# Mutating a nanobody against a DUF2147 domain-containing protein

Target, a DUF2147 domain-containing protein: MMVLLAVAFGALPVWAGPKWKNLGDFTADGQAKEIAVGREISEIAIDVKEGSVIINTLWVREGAAKTEYTVGKRMNKGDATHFIKLGGKRMVTGFRISDGARGRYRVSVK

Starting nanobody, numbered sequentially along the chain: QVQLVESGGGLVQAEGSLRLSCLVSGDVFDDSVLGWYRQAPGKQREFVARIFWDGDTDYADSVRGRFTISKDNSKKTLYLQMGSLQPEDTAVYYCRLVYYRTYWGQGTQVTVSS

This is the structural model for those sequences.
């Protein structure tokens, strides 16, 4: 009985594979965005929701470790999603994003 | 291999309706951003609508309220319901899939007569 409960909670409902999680929408107003993550992820996606956005850098925080990703491009609504691979599952605590151009964008993780 | 095949284009009178379909092969459908784009003669290809993995949608201002994008994950098919069609909507309509790479269909012609 306890083994069946553990299997029901631990194994059965989760393993359809990872799915994208929306972390929020942000205005690219030039002020750095601090985004809590608190989960294992392997991929990041950035989409422009309104207008134009420049994403300069994205820092990935893993506890004390920091990794900077230079995006360095302007994106408009309807442009292809910008994806970042992290090279495997990593326990990410948060992001810091430097942005501009006053549009709105969405950050998702998987 | 990812392939996109559009269907449902044709000739329709103004104020009419059409439904476009895009069948996607490959295992990336559920993880991708899917969309419709169009190109009129002598113009650049332009964004029409897109739908995200969570079902959220975006539309170009020129089609908002008239067009509806939707998808069926079990059939791996993207749809565009086009209503209140006008001659200005005449274009080749392209299905797009984005998951790291961008994939395009071959396009389907929509012609709206006045």
């Amino acid at each position: 009985m306890m083994v069946l409960l553990a299997v029901a909670f631990g194994a059965l409902p989760v393993w359809a594979g990872p799915k994208w999680k929306n972390l929020g929408d942000f205005t690219a107003d030039g002020q750095a965005k601090e985004i809590a993550v608190g989960r294992e992820i392997s991929e990041i996606a950035i989409d422009v929701k309104e207008g134009s956005v420049i994403i300069n850098t994205l820092w990935v925080r893993e506890g004390a470790a920091k990794t900077e990703y230079t995006v360095g491009k302007r994106m408009n609504k309807g442009d292809a999603t910008h994806f970042i691979k992290l090279g495997g599952k990593r326990m990410v605590t948060g992001f810091r994003i430097s942005d501009g151009a006053r549009g709105r964008y969405r950050v998702s993780v998987k | 291999q990812v392939q996109l095949v559009e269907s449902g284009g044709g000739l329709v009178q103004a104020e009419g309706s059409l439904r476009l379909s895009c069948l996607v092969s490959g295992d990336v459908f559920d993880d991708s951003v899917l969309g419709w784009y169009r190109q009129a003669p002598g113009k650049q290809r332009e964004f029409v609508a897109r739908i995200f993995w969570d079902g959220d949608t975006d539309y170009a201002d020129s089609v908002r309220g008239r067009f509806t994008i939707s998808k069926d994950n079990s059939k791996k098919t993207l749809y565009l319901q086009m209503g209140s069609l006008q001659p200005e909507d005449t274009a080749v309509y392209y299905c797009r899939l984005v998951y790291y790479r961008t994939y395009w269909g071959q396009g389907t012609q929509v012609t709206v007569s006045s």

All structures and binding effects described here were computed, and would need to be confirmed by experiment.

1. The starting binder was modified through V98L/Y99R/T102S in CDR3, and its predicted affinity fell sharply. V98 had rested against target A80, which T102 only grazed, while Y99 had hydrogen-bonded to target E43 and K110 and leaned on F83. The mutant could not be placed reliably on the target, and no single mutation could be blamed. The starting design remained the current lead.

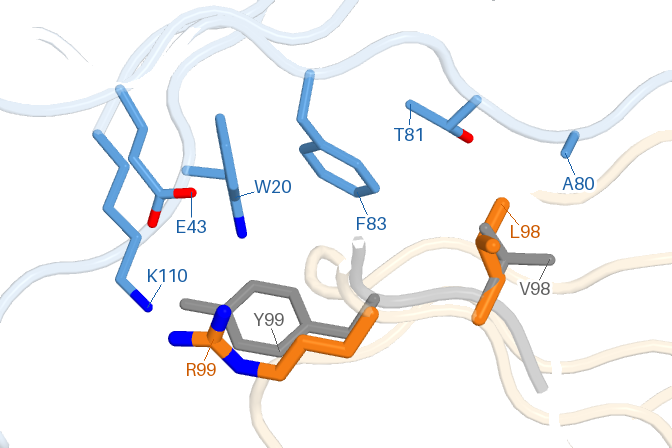
Y99R and V98L near target E43, A80, F83 and K110, with old side chains gray, new ones orange and target residues blue. Each close-up shows one of several predicted models, with close polar atoms joined by dashes; the text counts only contacts that most of the models share.

2. Following W53L/D58Y/Y59H in CDR2, the binder was predicted to bind much more weakly. W53 had covered target W20, A45, F83 and S108, whereas the smaller leucine reached only W20 and F83. Y58 hydrogen-bonded to target K77, but position 59 lost its backbone bond to that lysine, and positions 56 and 58 lost their salt bridges to target K49. Any of these losses could have contributed, and the mutant was dropped.

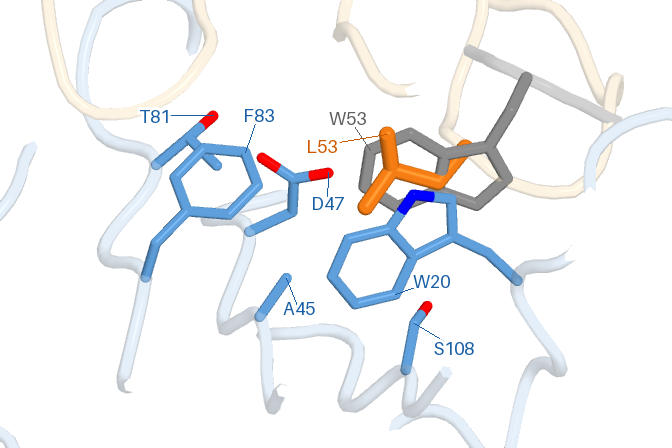
W53L among target W20, A45, F83 and S108.

3. With R101D in CDR3, predicted binding went up. Neither the arginine nor the aspartate kept a steady contact with the target, so direct contacts did not explain the gain. The charge reversal may have suited the lysine-rich site from a distance. This mutant became the current lead.

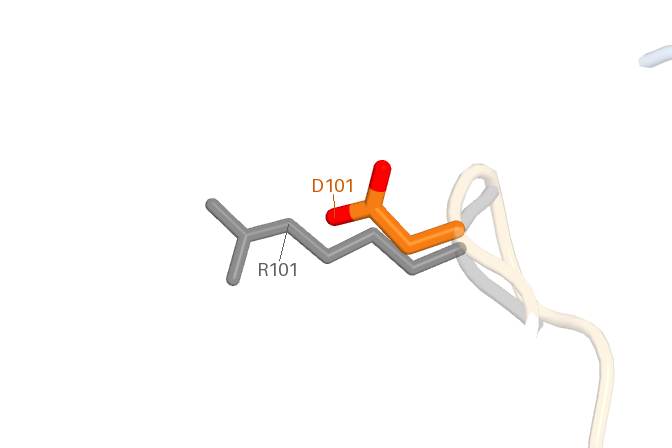
R101D, with no target residue near enough to draw.

4. The T102S mutant was predicted to bind more tightly than the current lead. Serine, like threonine, only brushed target A80. Elsewhere, binder R50 gained a hydrogen bond to the backbone of target D79, and binder R96 traded its bond to the target G78 backbone for contact with A80. Removing a methyl group perhaps let CDR3 settle differently. T102S was carried forward with R101D.

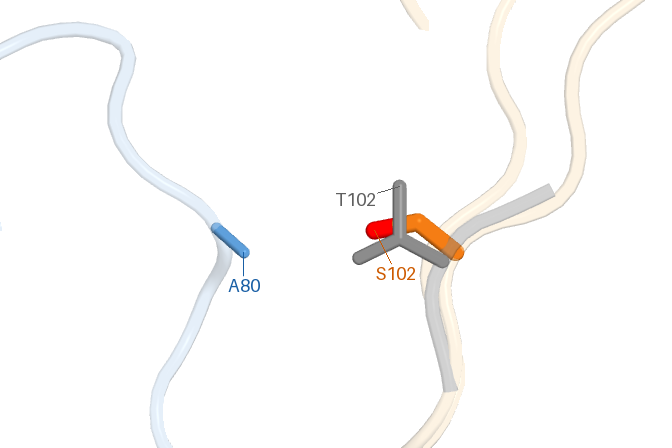
T102S beside target A80.

5. The computed outcome of D31K/R96N/Y100W was a large loss of binding. In CDR1, D31 had formed a salt bridge with target K110, which a lysine would tend to repel. In CDR3, R96 had touched target A80, and Y100 had hydrogen-bonded to target E43 while lying against F83 and K85. No trustworthy complex emerged, the three effects could not be separated, and none of the mutations was kept.

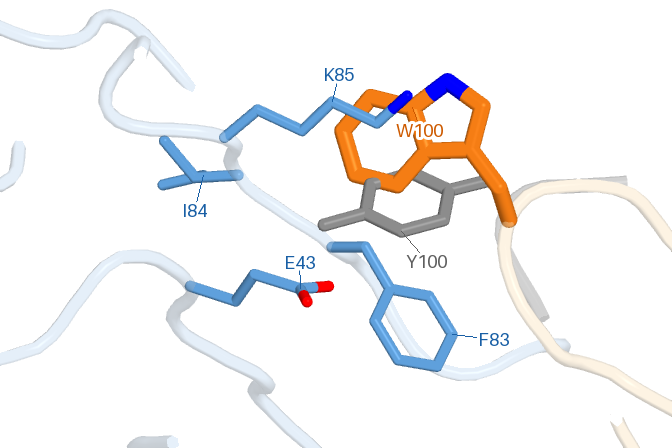
Y100W laid onto the earlier design's pose, near target E43, F83, I84 and K85.

6. G55D altered CDR2, and the binder's predicted affinity held roughly steady. Neither residue engaged the target consistently, which may explain the tolerance. Binder D54 gained a salt bridge to target R106, and binder Y99 a hydrogen bond to target K110, without clear benefit. The current lead kept its glycine.

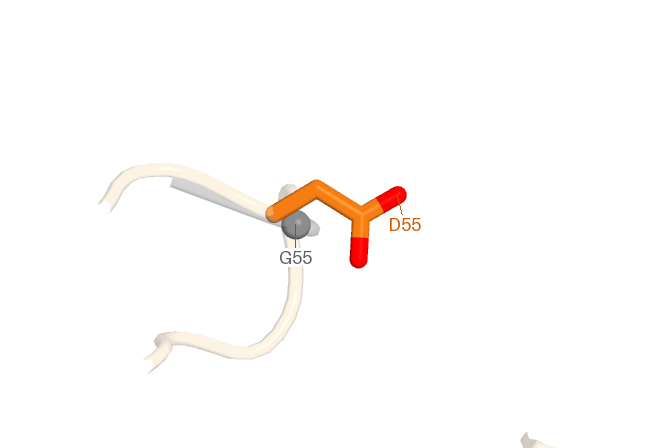
G55D, with no target residue within drawing distance.

7. After D56Y in CDR2, the binder was expected to bind more weakly. The aspartate had formed salt bridges with target K49 and R106, while the tyrosine merely lay against them. The bridges from binder R50 to target D47 and from binder D58 to target K49 also disappeared. Despite new contacts elsewhere, this positive patch seemed to prefer an acid to a neutral ring, and D56 stayed.

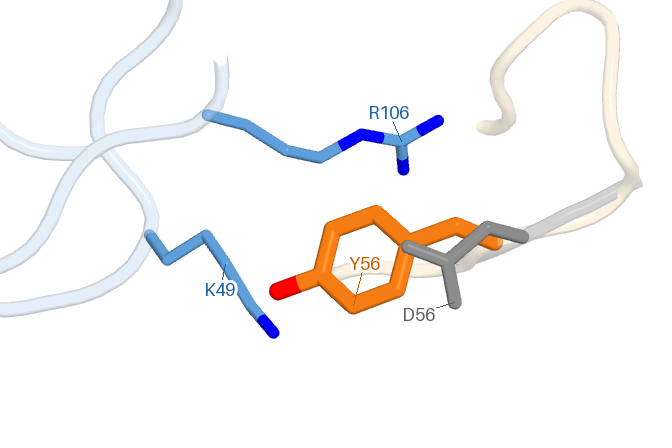
D56Y next to target K49 and R106.

8. With D54Q in CDR2, modelled binding stayed about where it was. The aspartate had only skimmed target N22 and R106, and the longer glutamine hydrogen-bonded to the backbone of target W20. Such a bond may add little when it simply replaces one to water. The mutation was not adopted.

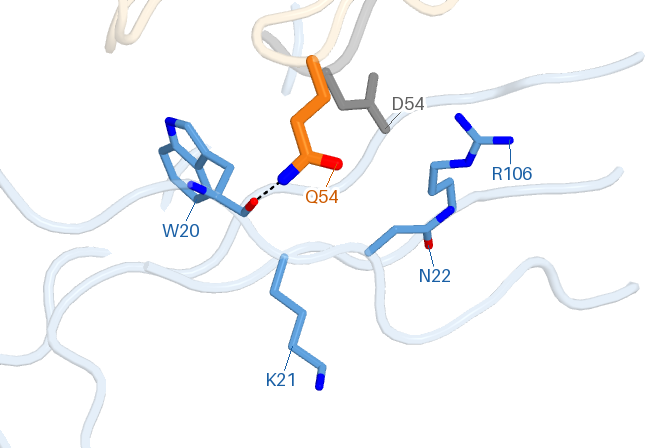
D54Q near target W20, K21, N22 and R106.

9. The W53V/R96I/Y99F mutant was predicted to bind far less tightly than the current lead. It lacked the broad CDR2 ring that had spanned target W20, A45, F83 and S108, the CDR3 arginine beside target A80, and the tyrosine hydroxyl suited to bonding with target E43. Its position on the target was too uncertain to interpret, and it was discarded with the cause unresolved.

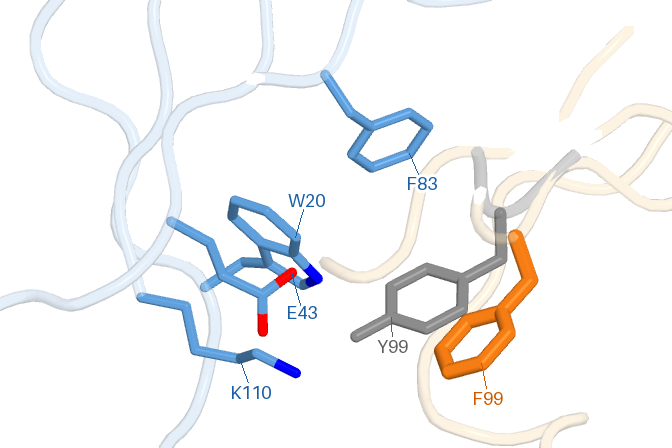
Y99F superimposed on the earlier design's pose, with target W20, E43, F83 and K110.

10. The result of Y100H in CDR3 was a loss of predicted binding. Histidine preserved the hydrogen bond to target E43 and the contacts with F83 and K85. However, binder Y99 let go of target E43, binder W53 of target F83, and binder D31 of target K110, although D31 gained contacts with target K19 and W20. The larger tyrosine may have helped position the surrounding interface, and it was retained.

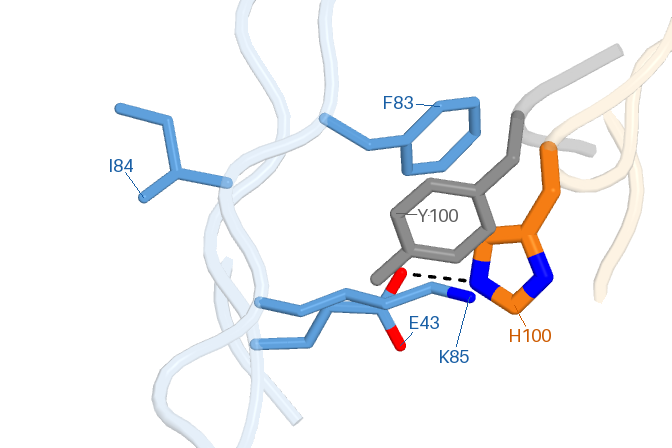
Y100H against target E43, F83, I84 and K85.

11. When CDR3 was changed through Y99L, computed affinity dropped steeply. Leucine still touched target F83, but its side chain could not replace the tyrosine's hydrogen bond to target E43. Hydrophobic contact alone appeared insufficient, though the value of the hydroxyl could not be separated from that of the ring. Y99 stayed.

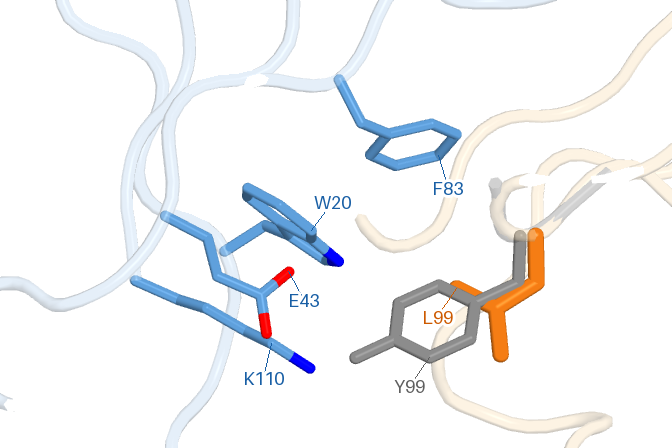
Y99L among target W20, E43, F83 and K110.

12. Following Y100R, the binder was predicted to hold the target much more weakly. Arginine formed a salt bridge with target E43, but it brought positive charge close to target K85 and gave up the tyrosine's contact with F83. The neighboring binder residue Y99 also lost both E43 and F83. A neutral ring probably fitted this patch of mixed charges better, and the current lead was unchanged.

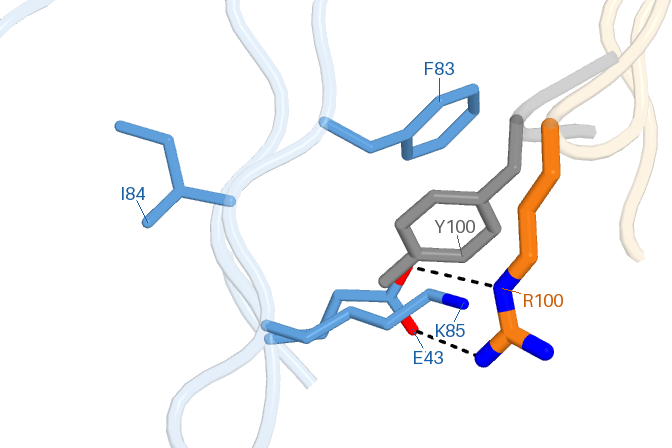
Y100R beside target E43, F83, I84 and K85.

13. With S102G in CDR3, expected binding went down sharply. Serine had made only glancing contact with target A80, yet with glycine the whole binder shifted. Binder D31 and R50 lost hydrogen bonds to target W20 and D79, respectively, and binder W53 left target A45. Serine had outperformed threonine, but removing the side chain entirely may have made the loop too flexible. S102 was kept.

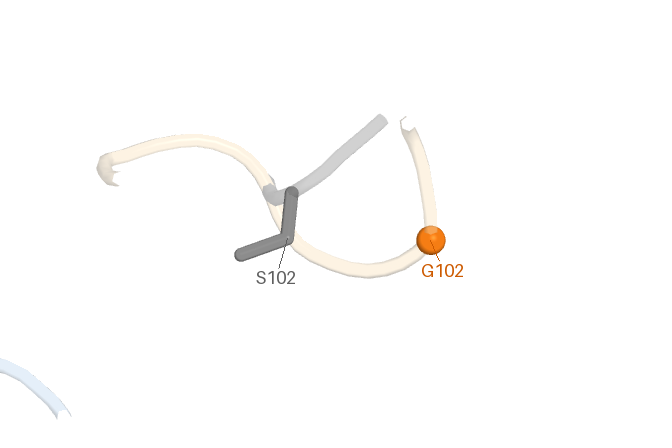
S102G, with the old binder laid onto the new pose and no target residue close enough to show.

14. The F52L/D58L/Y59G mutant, altered in CDR2, was predicted to bind more tightly than the current lead. L52 sat against target D47 as phenylalanine had, and G59 kept the backbone hydrogen bond to target K77, which requires no binder side chain. L58 gave up a salt bridge to target K49 but lay against both K49 and K77, plausibly along their hydrocarbon stems. Binder V33 also reached target T81 and binder D54 paired with target R106, while binder R50 lost its bonds to the target backbone. The three mutations entered the current lead together, with none individually credited.

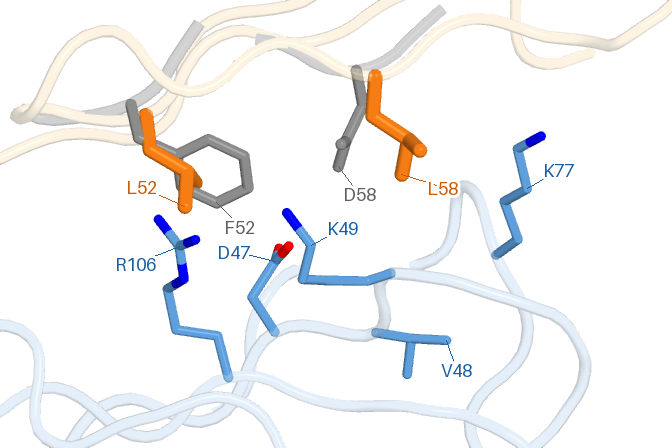
D58L and F52L near target D47, K49, K77 and R106.

15. The modelled effect of L52K in CDR2 was a large loss of binding. Lysine kept the contact with target D47 and added a salt bridge to it, but also approached the positive target R106. Binder D56 ended up near the like-charged target D47, and binder W53 lost target S108. Repulsion and disturbed packing probably outweighed the new ion pair, and L52 remained.

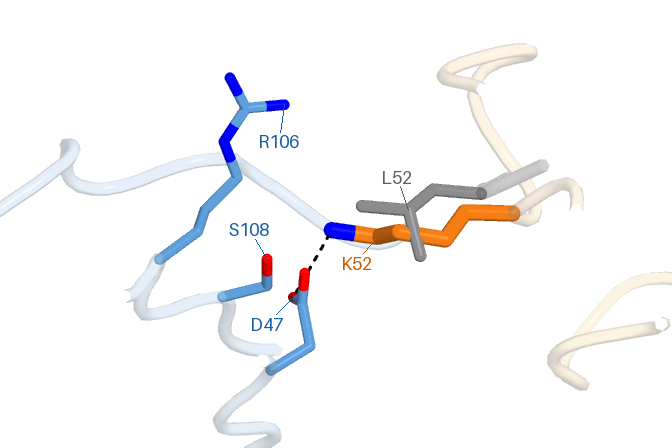
L52K with target D47, R106 and S108.

16. The binder was modified through R96Y in CDR3, and its predicted affinity fell. Arginine had rested on target A80, whereas tyrosine found no lasting partner, and binder framework residue F47 lost contact with target K77. The flexible arginine may have reached a surface that the rigid ring could not. The mutation was set aside.

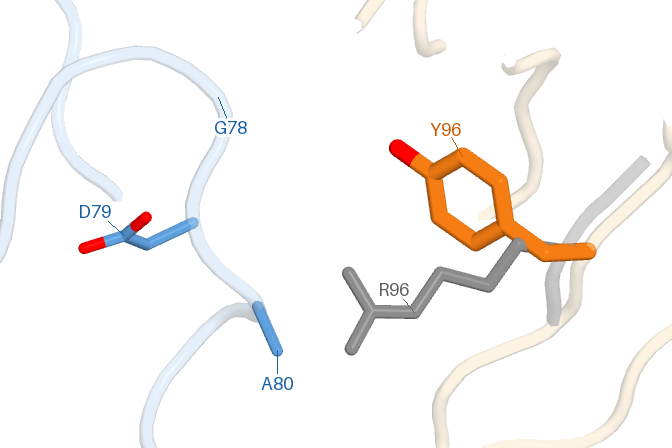
R96Y near target G78, D79 and A80.

17. After V98F in CDR3, the binder was computed to bind more weakly. Valine had touched only target A80, and phenylalanine extended to T81 and F83 as well. However, in the binder's framework, Y37 lost its hydrogen bond to the target G78 backbone and F47 lost target K77. The extra bulk may have pushed these residues off the target, and V98 was retained.

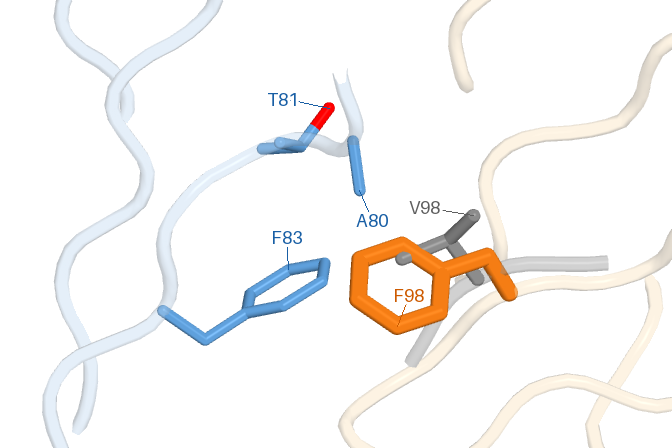
V98F against target A80, T81 and F83.

The best design overall was mutant 14, carrying F52L/D58L/Y59G/R101D/T102S. It was predicted to bind far better than the starting nanobody, and its interface was modelled with confidence.

Final sequence: QVQLVESGGGLVQAEGSLRLSCLVSGDVFDDSVLGWYRQAPGKQREFVARILWDGDTLGADSVRGRFTISKDNSKKTLYLQMGSLQPEDTAVYYCRLVYYDSYWGQGTQVTVSS

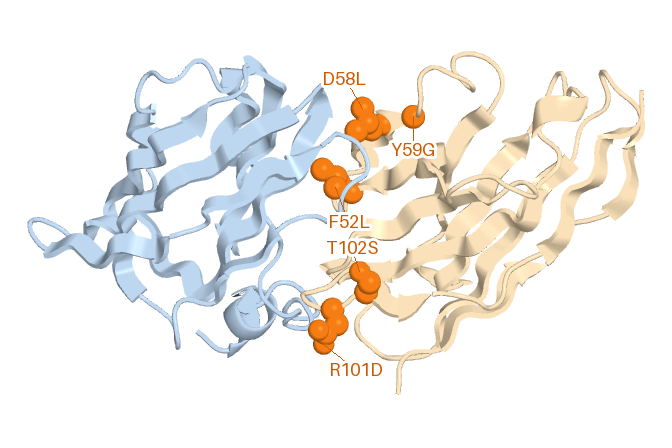
The whole final complex, with the target pale blue, the binder pale orange and side chains that differ from the start as orange spheres.

For this target, the predictions favored aromatic binder residues gathered around target F83. Tyrosines at 99 and 100 combined packing with hydrogen bonds to target E43, and every single replacement tried there did worse. Tryptophan at 53 covered a broad adjoining surface, although it was never mutated alone. Around this core, they favored an acid at binder position 56 facing target K49 and R106, a compact valine at 98 and arginine at 96. Binder D31 paired with target K110, but its contribution was not isolated. L52, L58 and G59 were favored as a set, and D101 and S102 each helped despite little or no direct contact.

The predictions argued against positive side chains at binder positions 52 and 100, where each acidic partner on the target had a basic neighbor. They also disfavored glycine at 102 and a bulky ring at 98, where added local contact came with losses elsewhere in the interface.